Biochemist: How does a helical minibinder grip a sheet of exposed aromatic rings bordered by charged and polar side chains? That is the problem posed by the cold shock-like protein CspA from unclassified Betaproteobacteria.

Target: MPTGTVKWFNNTKGFGFIQPDDGSKDVFVHISAVQRAGLGTLAEGQKVQFELARGKDGKTSADNLKAL

Starting binder: GKKKRKKKKKKGKGGSLEDMLADRFEDLLDDAVNARDDGDKKRMRRLVRQAKIVANQLGLSFIADVLIVVLEEDDDRALEPVANWAESYFENR

Structure prediction before any mutation:
């Protein structure tokens, strides 16, 4: 499963980006995925395990988050 | 700072409107990152406002929302992730 580091997260607006450890492109993450994982919020520098999920419009985002 | 944004790729003229807007969006983001790195916050913010308009024209509302955070909260750390995301997004769409 992919792992990465939270590069930026804004809790007020409820989204951010994760930098994957394998050097692939930055991944969008919405606070709903953070809440589903039971994490509350994300902090810059937070290490996470995640999966790539695709929405109805083809947008890719991080889901199934796990704090590392 | 990162002084070297990649060179603009010259695409052929006469691409679709979406292609032209995508090229403009990437250019605006690259310029905004360079302005941030130069410490020119006023120029950076002007470029981000233009990029937000183009993002909306492209239908990328969630990206426009990210750029609003940059403007409203002065959190310019989002600029490089958005620029990286955009580069891959437009190549793969």
């Amino acid at each position: 499963m992919p792992t990465g580091t939270v590069k930026w997260f804004n809790n007020t607006k409820g989204f951010g980006f994760i930098q994957p450890d394998d050097g692939s492109k930055d991944v969008f993450v919405h606070i709903s995925a953070v809440q589903r994982a039971g994490l509350g919020t994300l902090a810059e520098g937070q290490k996470v395990q995640f999966e790539l999920a695709r929405g109805k419009d083809g947008k890719t985002s991080a889901d199934n988050l796990k704090a590392l | 700072g990162k002084k070297k944004r990649k060179k603009k790729k010259k695409k052929g003229k006469g691409g679709s409107l979406e292609d032209m807007l995508a090229d403009r969006f990437e250019d605006l983001l690259d310029d905004a990152v360079n302005a941030r790195d130069d410490g020119d916050k006023k120029r950076m913010r002007r470029l981000v406002r233009q990029a937000k308009i183009v993002a909306n024209q492209l239908g990328l509302s969630f990206i426009a929302d990210v750029l609003i955070v940059v403007l409203e909260e002065d959190d310019d750390r989002a600029l490089e992730p958005v620029a990286n995301w955009a580069e891959s997004y437009f190549e793969n769409r």

Structural biologist: All structures and binding outcomes here are computed, not measured. Initially, binder helices 3 and 4 cover the target's Trp8, Phe15, Phe17 and Phe28. Each round modifies the incumbent, the best design so far, and is judged against it.

Biochemist: Say whether Val69Asp + Arg77Asp raises predicted binding.

Structural biologist: It doesn't; it lowers it. Val69 lies against target Trp8, Lys13 and Phe15, while Arg77 touches Trp8 and pairs with target Glu44. The variant has no reliable placement, plausibly because carboxylates suit neither aromatic faces nor a neighbouring glutamate.

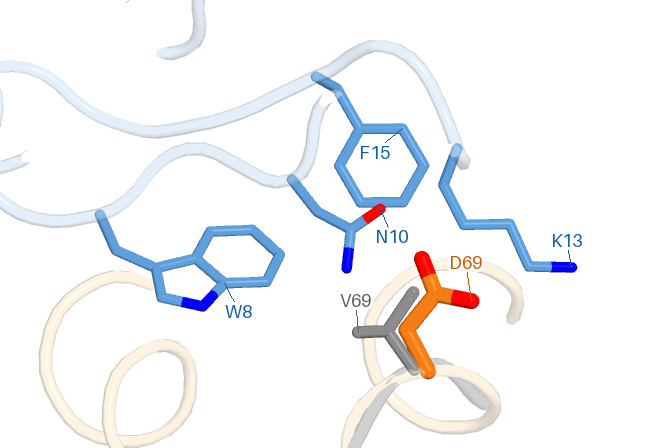
Val69Asp overlaid on the earlier pose, old side chain gray and new orange, with target Trp8, Lys13 and Phe15 in blue. Here and below, any dashes link polar atoms that lie close in one sampled model; only those that persist from model to model count as bonds in the text.

Biochemist: Would you estimate that Phe62Leu + Val82Leu + Tyr89Gln strengthens, weakens or preserves binding?

Structural biologist: Strengthens it greatly, by this estimate, making this the incumbent. Gln89 touches target Lys59 and hydrogen-bonds to target Thr60's backbone and side chain, where tyrosine had no steady partner. Leu62 keeps target Phe28 and trades Lys59 for His30; Leu82 stays on target Phe17. Binder Trp85 gains target Val27 and Phe28, although binder Val66 leaves Phe17. This round cannot apportion the credit.

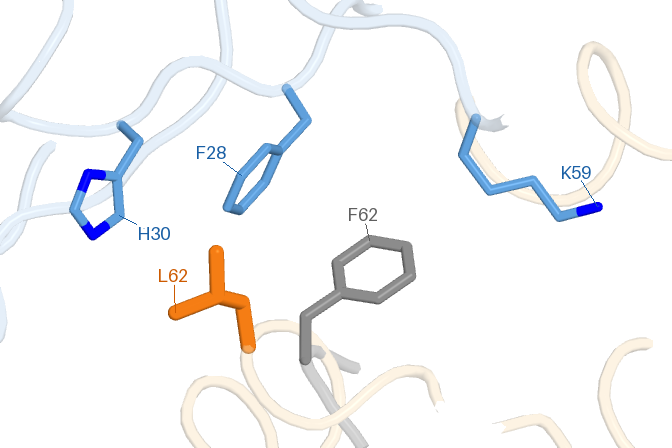
Phe62Leu with target Phe28, His30 and Lys59.

Biochemist: What would you expect Pro81His to do to binding, if anything?

Structural biologist: Probably nothing, so proline stays. Both residues contact target Lys7 and Phe17. Histidine adds a hydrogen bond to target Asp26, and binder Asn84 bonds to that residue's backbone, but these may merely replace bonds to water.

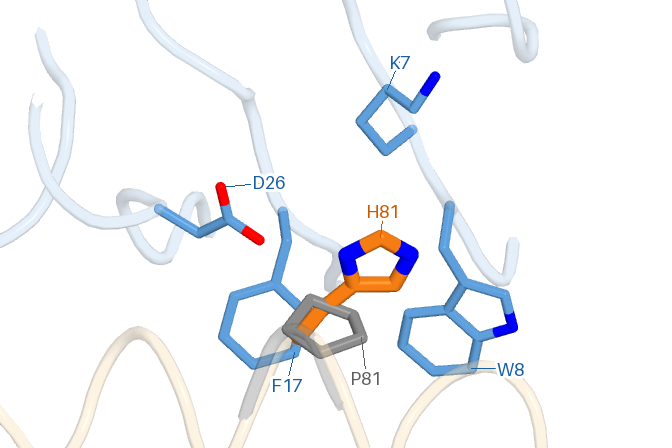
Pro81His with target Lys7, Phe17 and Asp26.

Biochemist: Say whether Gln89Tyr raises predicted binding.

Structural biologist: It doesn't; it lowers it sharply. Tyrosine still touches target Lys59 but loses the hydrogen bonds to Thr60, and binder Trp85 loses its own bond to the Thr60 backbone. This lone reversal shows that glutamine matters, probably through its amide.

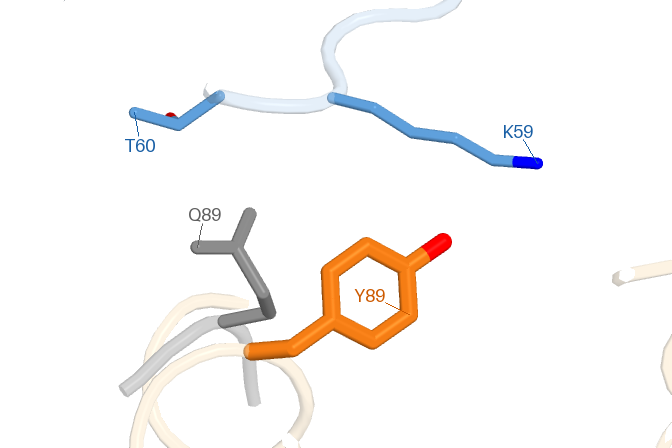
Gln89Tyr with target Lys59 and Thr60.

Biochemist: What is your best estimate for Pro81His + Trp85Arg + Phe90Tyr?

Structural biologist: Much weaker binding, by this estimate, with no dependable docking. Trp85 spans target Phe17, Asp26, Val27, Phe28 and Lys59, and binder Phe90 also meets Lys59. Since Pro81His alone is neutral, I suspect losing the broad indole, though Phe90Tyr may contribute.

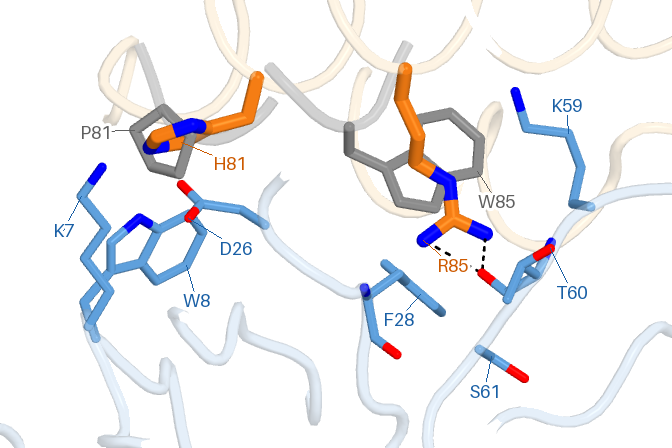
Trp85Arg + Pro81His with target Lys7, Asp26, Phe28 and Thr60.

Biochemist: What would you expect from Val66Tyr + Glu73Trp + Leu82Arg?

Structural biologist: Probably far weaker binding. In the incumbent, Val66 rests on target Trp8 and Phe15, Glu73 hydrogen-bonds to target Asn10, and Leu82 covers target Phe17. No convincing complex emerges; crowding, a lost hydrogen bond or a buried charge could each be responsible.

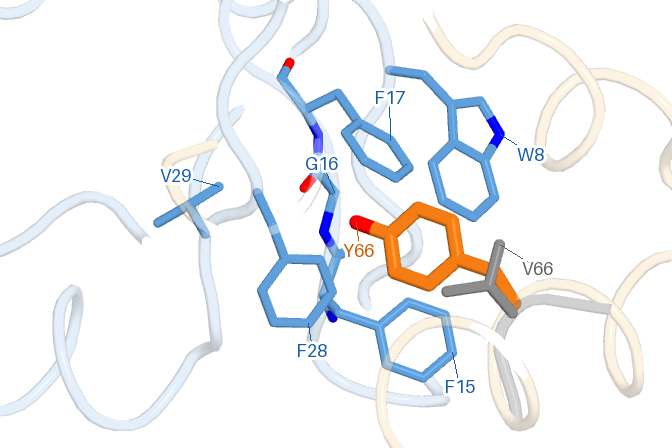
Val66Tyr overlaid on the earlier pose, with target Trp8, Phe15, Phe17 and Phe28.

Biochemist: Does Leu62Met + Glu73Arg raise predicted binding?

Structural biologist: It doesn't; it lowers it steeply, leaving the placement uncertain. Arginine cannot accept a hydrogen bond from target Asn10 as glutamate can, and flexible methionine may fit target Phe28 and His30 less snugly than leucine.

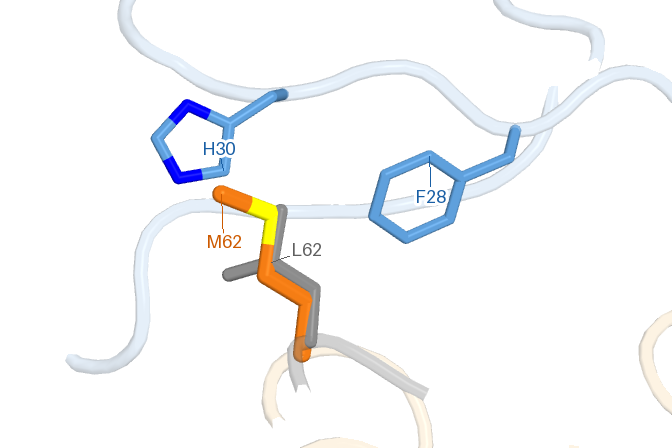
Leu62Met with target Phe28 and His30.

Biochemist: Does Asp65Leu + Pro81Arg strengthen, weaken or preserve binding?

Structural biologist: Weakens, by this estimate. Position 65 keeps touching target Phe15, and Arg81 gains a salt bridge to target Asp26, but binder Trp85 loses its bond to target Thr60's backbone. The new ion pair may come at the cost of a shifted helix.

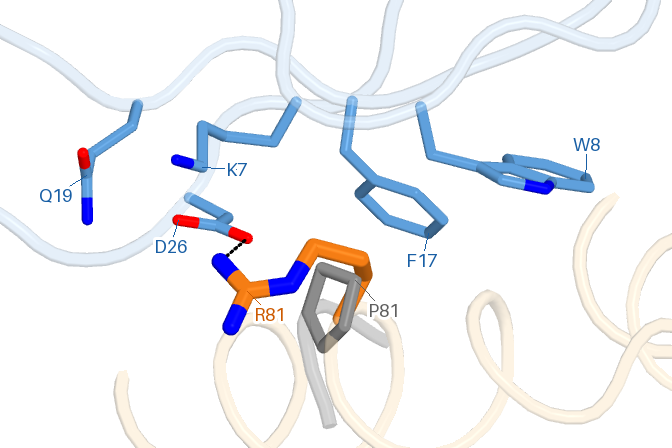
Pro81Arg with target Lys7, Phe17 and Asp26.

Biochemist: What should Val69Glu + Ala78Ile + Arg93Asp do?

Structural biologist: I expect much weaker binding, as no trustworthy arrangement appears. Glu69 brings charge to a position facing target Trp8 and Phe15, and isoleucine may crowd Trp8 where alanine fits. Arg93 has no steady contact to lose.

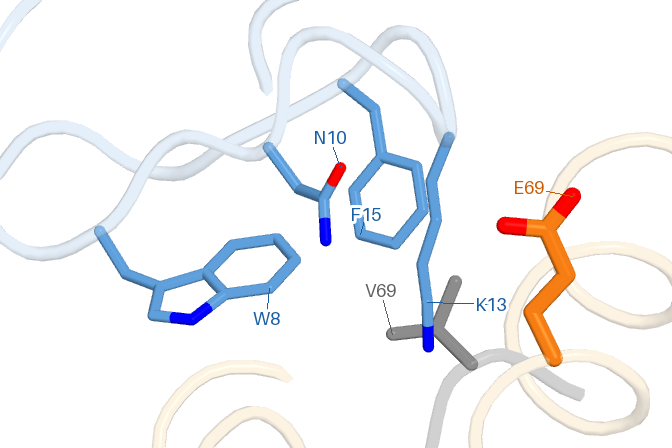
Val69Glu with target Trp8, Asn10, Lys13 and Phe15.

Biochemist: Say whether Glu73Asp + Leu82Val raises modelled binding.

Structural biologist: It doesn't; it lowers it greatly. Each side chain loses a carbon: Asp73 hardly reaches target Asn10, while Val82 still meets target Phe17. Reach seems important, though either shortening could be responsible.

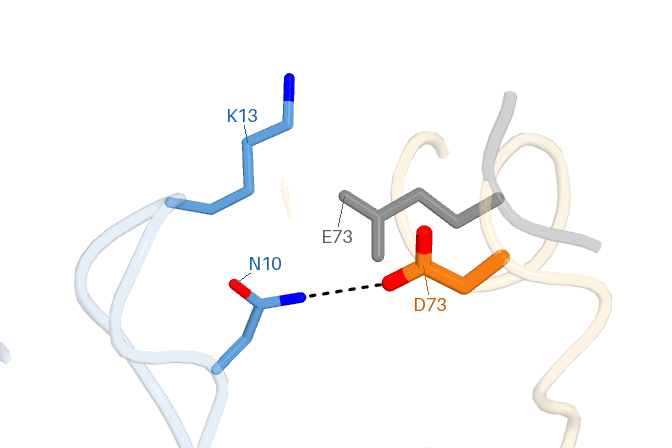
Glu73Asp with target Asn10 and Lys13.

Biochemist: Could you estimate the effect of Gly59His + Leu62Ser?

Structural biologist: It weakens binding, by this estimate. Ser62 keeps target Phe28 but loses His30, and binder Val66 slips off target Trp8. Binder position 59 has no lasting contact either way, so small, polar serine is the likelier cause.

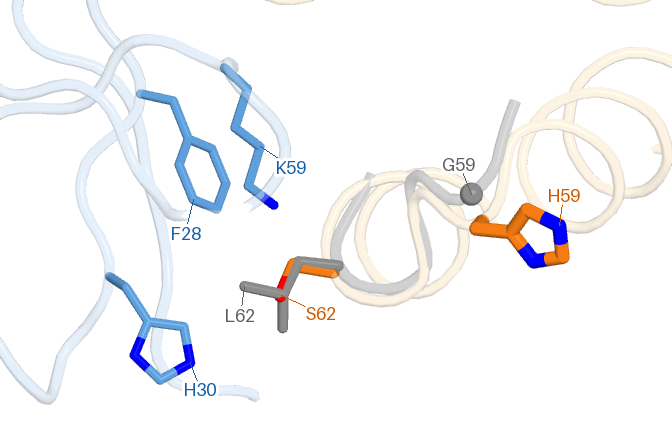
Leu62Ser + Gly59His with target Phe28, His30 and Lys59.

Biochemist: What do you expect of Glu18Trp + Glu87Trp + Gln89His?

Structural biologist: Probably a large loss of binding, with no settled docking geometry. Trp87 cannot keep glutamate's salt bridge to target Lys25, and histidine may not reproduce glutamine's bonds to target Thr60. Glu18, in binder helix 1, has no regular target partner.

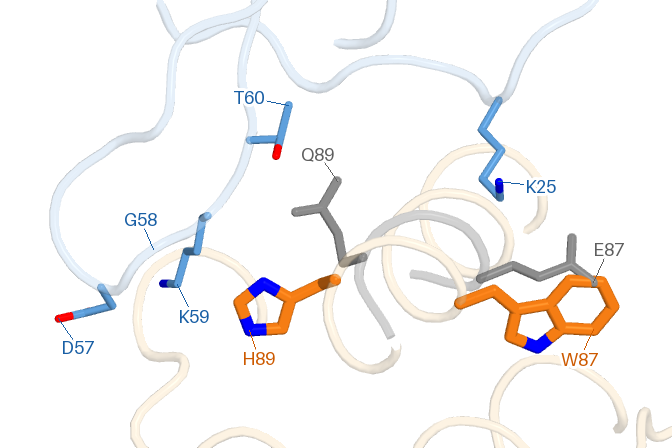
Gln89His + Glu87Trp with target Lys25, Lys59 and Thr60.

Biochemist: Does Asp75Met raise computed binding?

Structural biologist: It doesn't; it lowers it severely, and the binder cannot be placed reliably. Asp75, in the loop between helices 3 and 4, hydrogen-bonds to target Trp8, presumably at the indole NH. Methionine is a poor acceptor and may also reshape the loop.

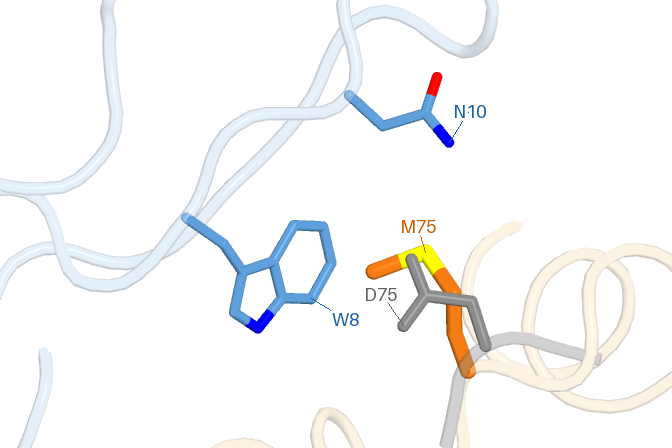
Asp75Met with target Trp8 and Asn10.

Biochemist: Would Asp75Gly + Gln89Tyr strengthen, weaken or preserve binding?

Structural biologist: Weaken it greatly, by this estimate. No credible complex results. The changes remove the side chains bonding to target Trp8 and Thr60, consistent with the losses from changing either position alone.

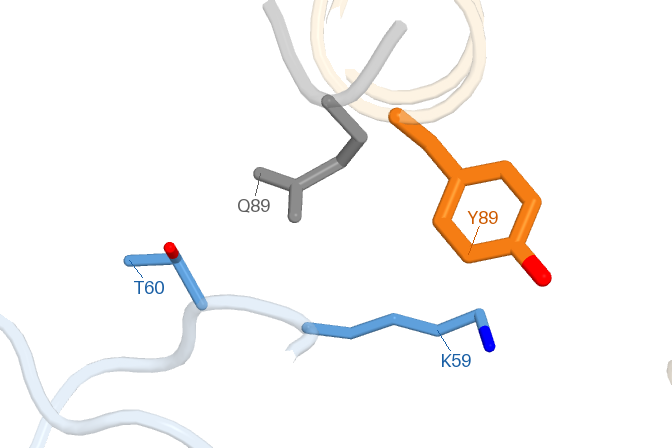
Gln89Tyr beside target Lys59 and Thr60.

Biochemist: What would you expect Leu62Phe + Glu73Asp + Arg77Lys to do?

Structural biologist: Weaken predicted binding substantially, leaving the docking unresolved. Phenylalanine may lose leucine's contact with target His30, aspartate may fall short of target Asn10, and lysine lacks arginine's flat group for lying on target Trp8. Preserving chemical class is apparently not enough.

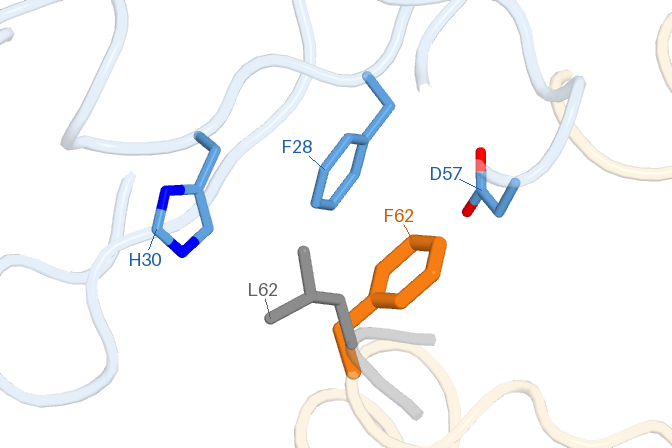
Leu62Phe with target Phe28, His30 and Asp57.

Biochemist: Say whether Lys4Arg + Ala78Pro raises predicted binding.

Structural biologist: It does, greatly, and this becomes the incumbent. Alanine touches only target Trp8, whereas Pro78 reaches both Trp8 and Phe17, though binder Val66 loses Trp8. Proline's ring suits aromatic faces and may stiffen the beginning of helix 4. Position 4 has no steady contact before or after, so proline is the likelier contributor, although it is not tested alone.

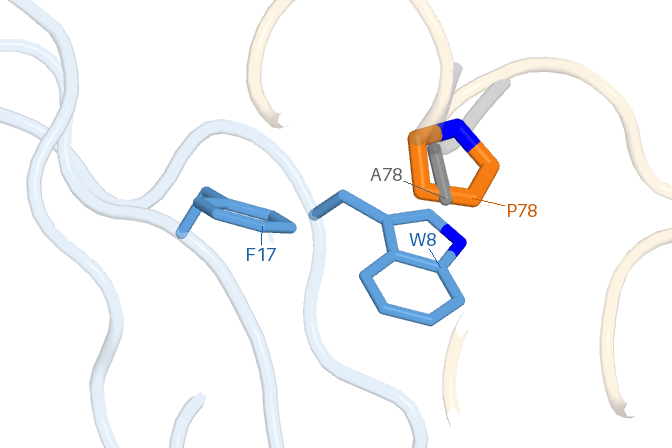
Ala78Pro with target Trp8 and Phe17.

Biochemist: What is your best estimate for Glu26Met?

Structural biologist: Stronger binding, by this estimate, so the change is kept. Neither residue at this helix 1 position makes a lasting contact with the target, so the contacts don't explain the gain.

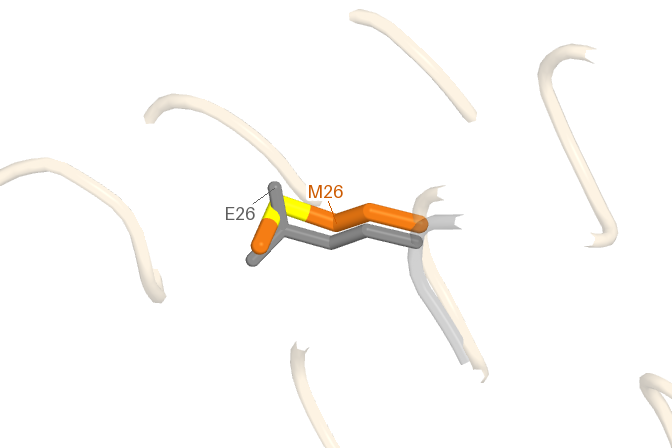
Glu26Met, with no target residue close enough to draw.

Biochemist: Which design comes out best overall?

Structural biologist: The one carrying Lys4Arg + Glu26Met + Phe62Leu + Ala78Pro + Val82Leu + Tyr89Gln. It is predicted to bind far better than the start, with a confidently modelled interface.

Its sequence: GKKRRKKKKKKGKGGSLEDMLADRFMDLLDDAVNARDDGDKKRMRRLVRQAKIVANQLGLSLIADVLIVVLEEDDDRPLEPLANWAESQFENR

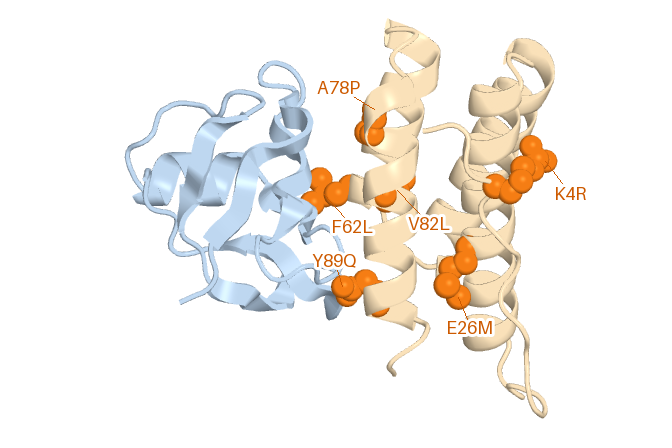
The final complex, target pale blue and binder pale orange, with side chains that differ from the start as orange spheres.

Biochemist: So what does this target want from a binder?

Structural biologist: The predictions favor a closely fitted nonpolar cover for its aromatic rings: Leu62 on target Phe28 and His30, Val66 and Val69 on target Trp8 and Phe15, Pro78 across target Trp8 and Phe17, Leu82 on Phe17, and broad Trp85 spanning Phe17 and Phe28.

Around that cover, they favor polar groups with suitable reach. Single changes support Gln89 bonding to target Thr60 and Asp75 bonding to target Trp8. Combined changes suggest, less firmly, keeping Glu73 for target Asn10, Arg77 for target Glu44, and Glu87 for target Lys25.

They argue against charge or much extra bulk within the nonpolar patch, and against shortening or replacing its polar neighbours. Position 81 tolerates histidine, but neither variant that adds a polar bond from there to target Asp26 improves predicted binding.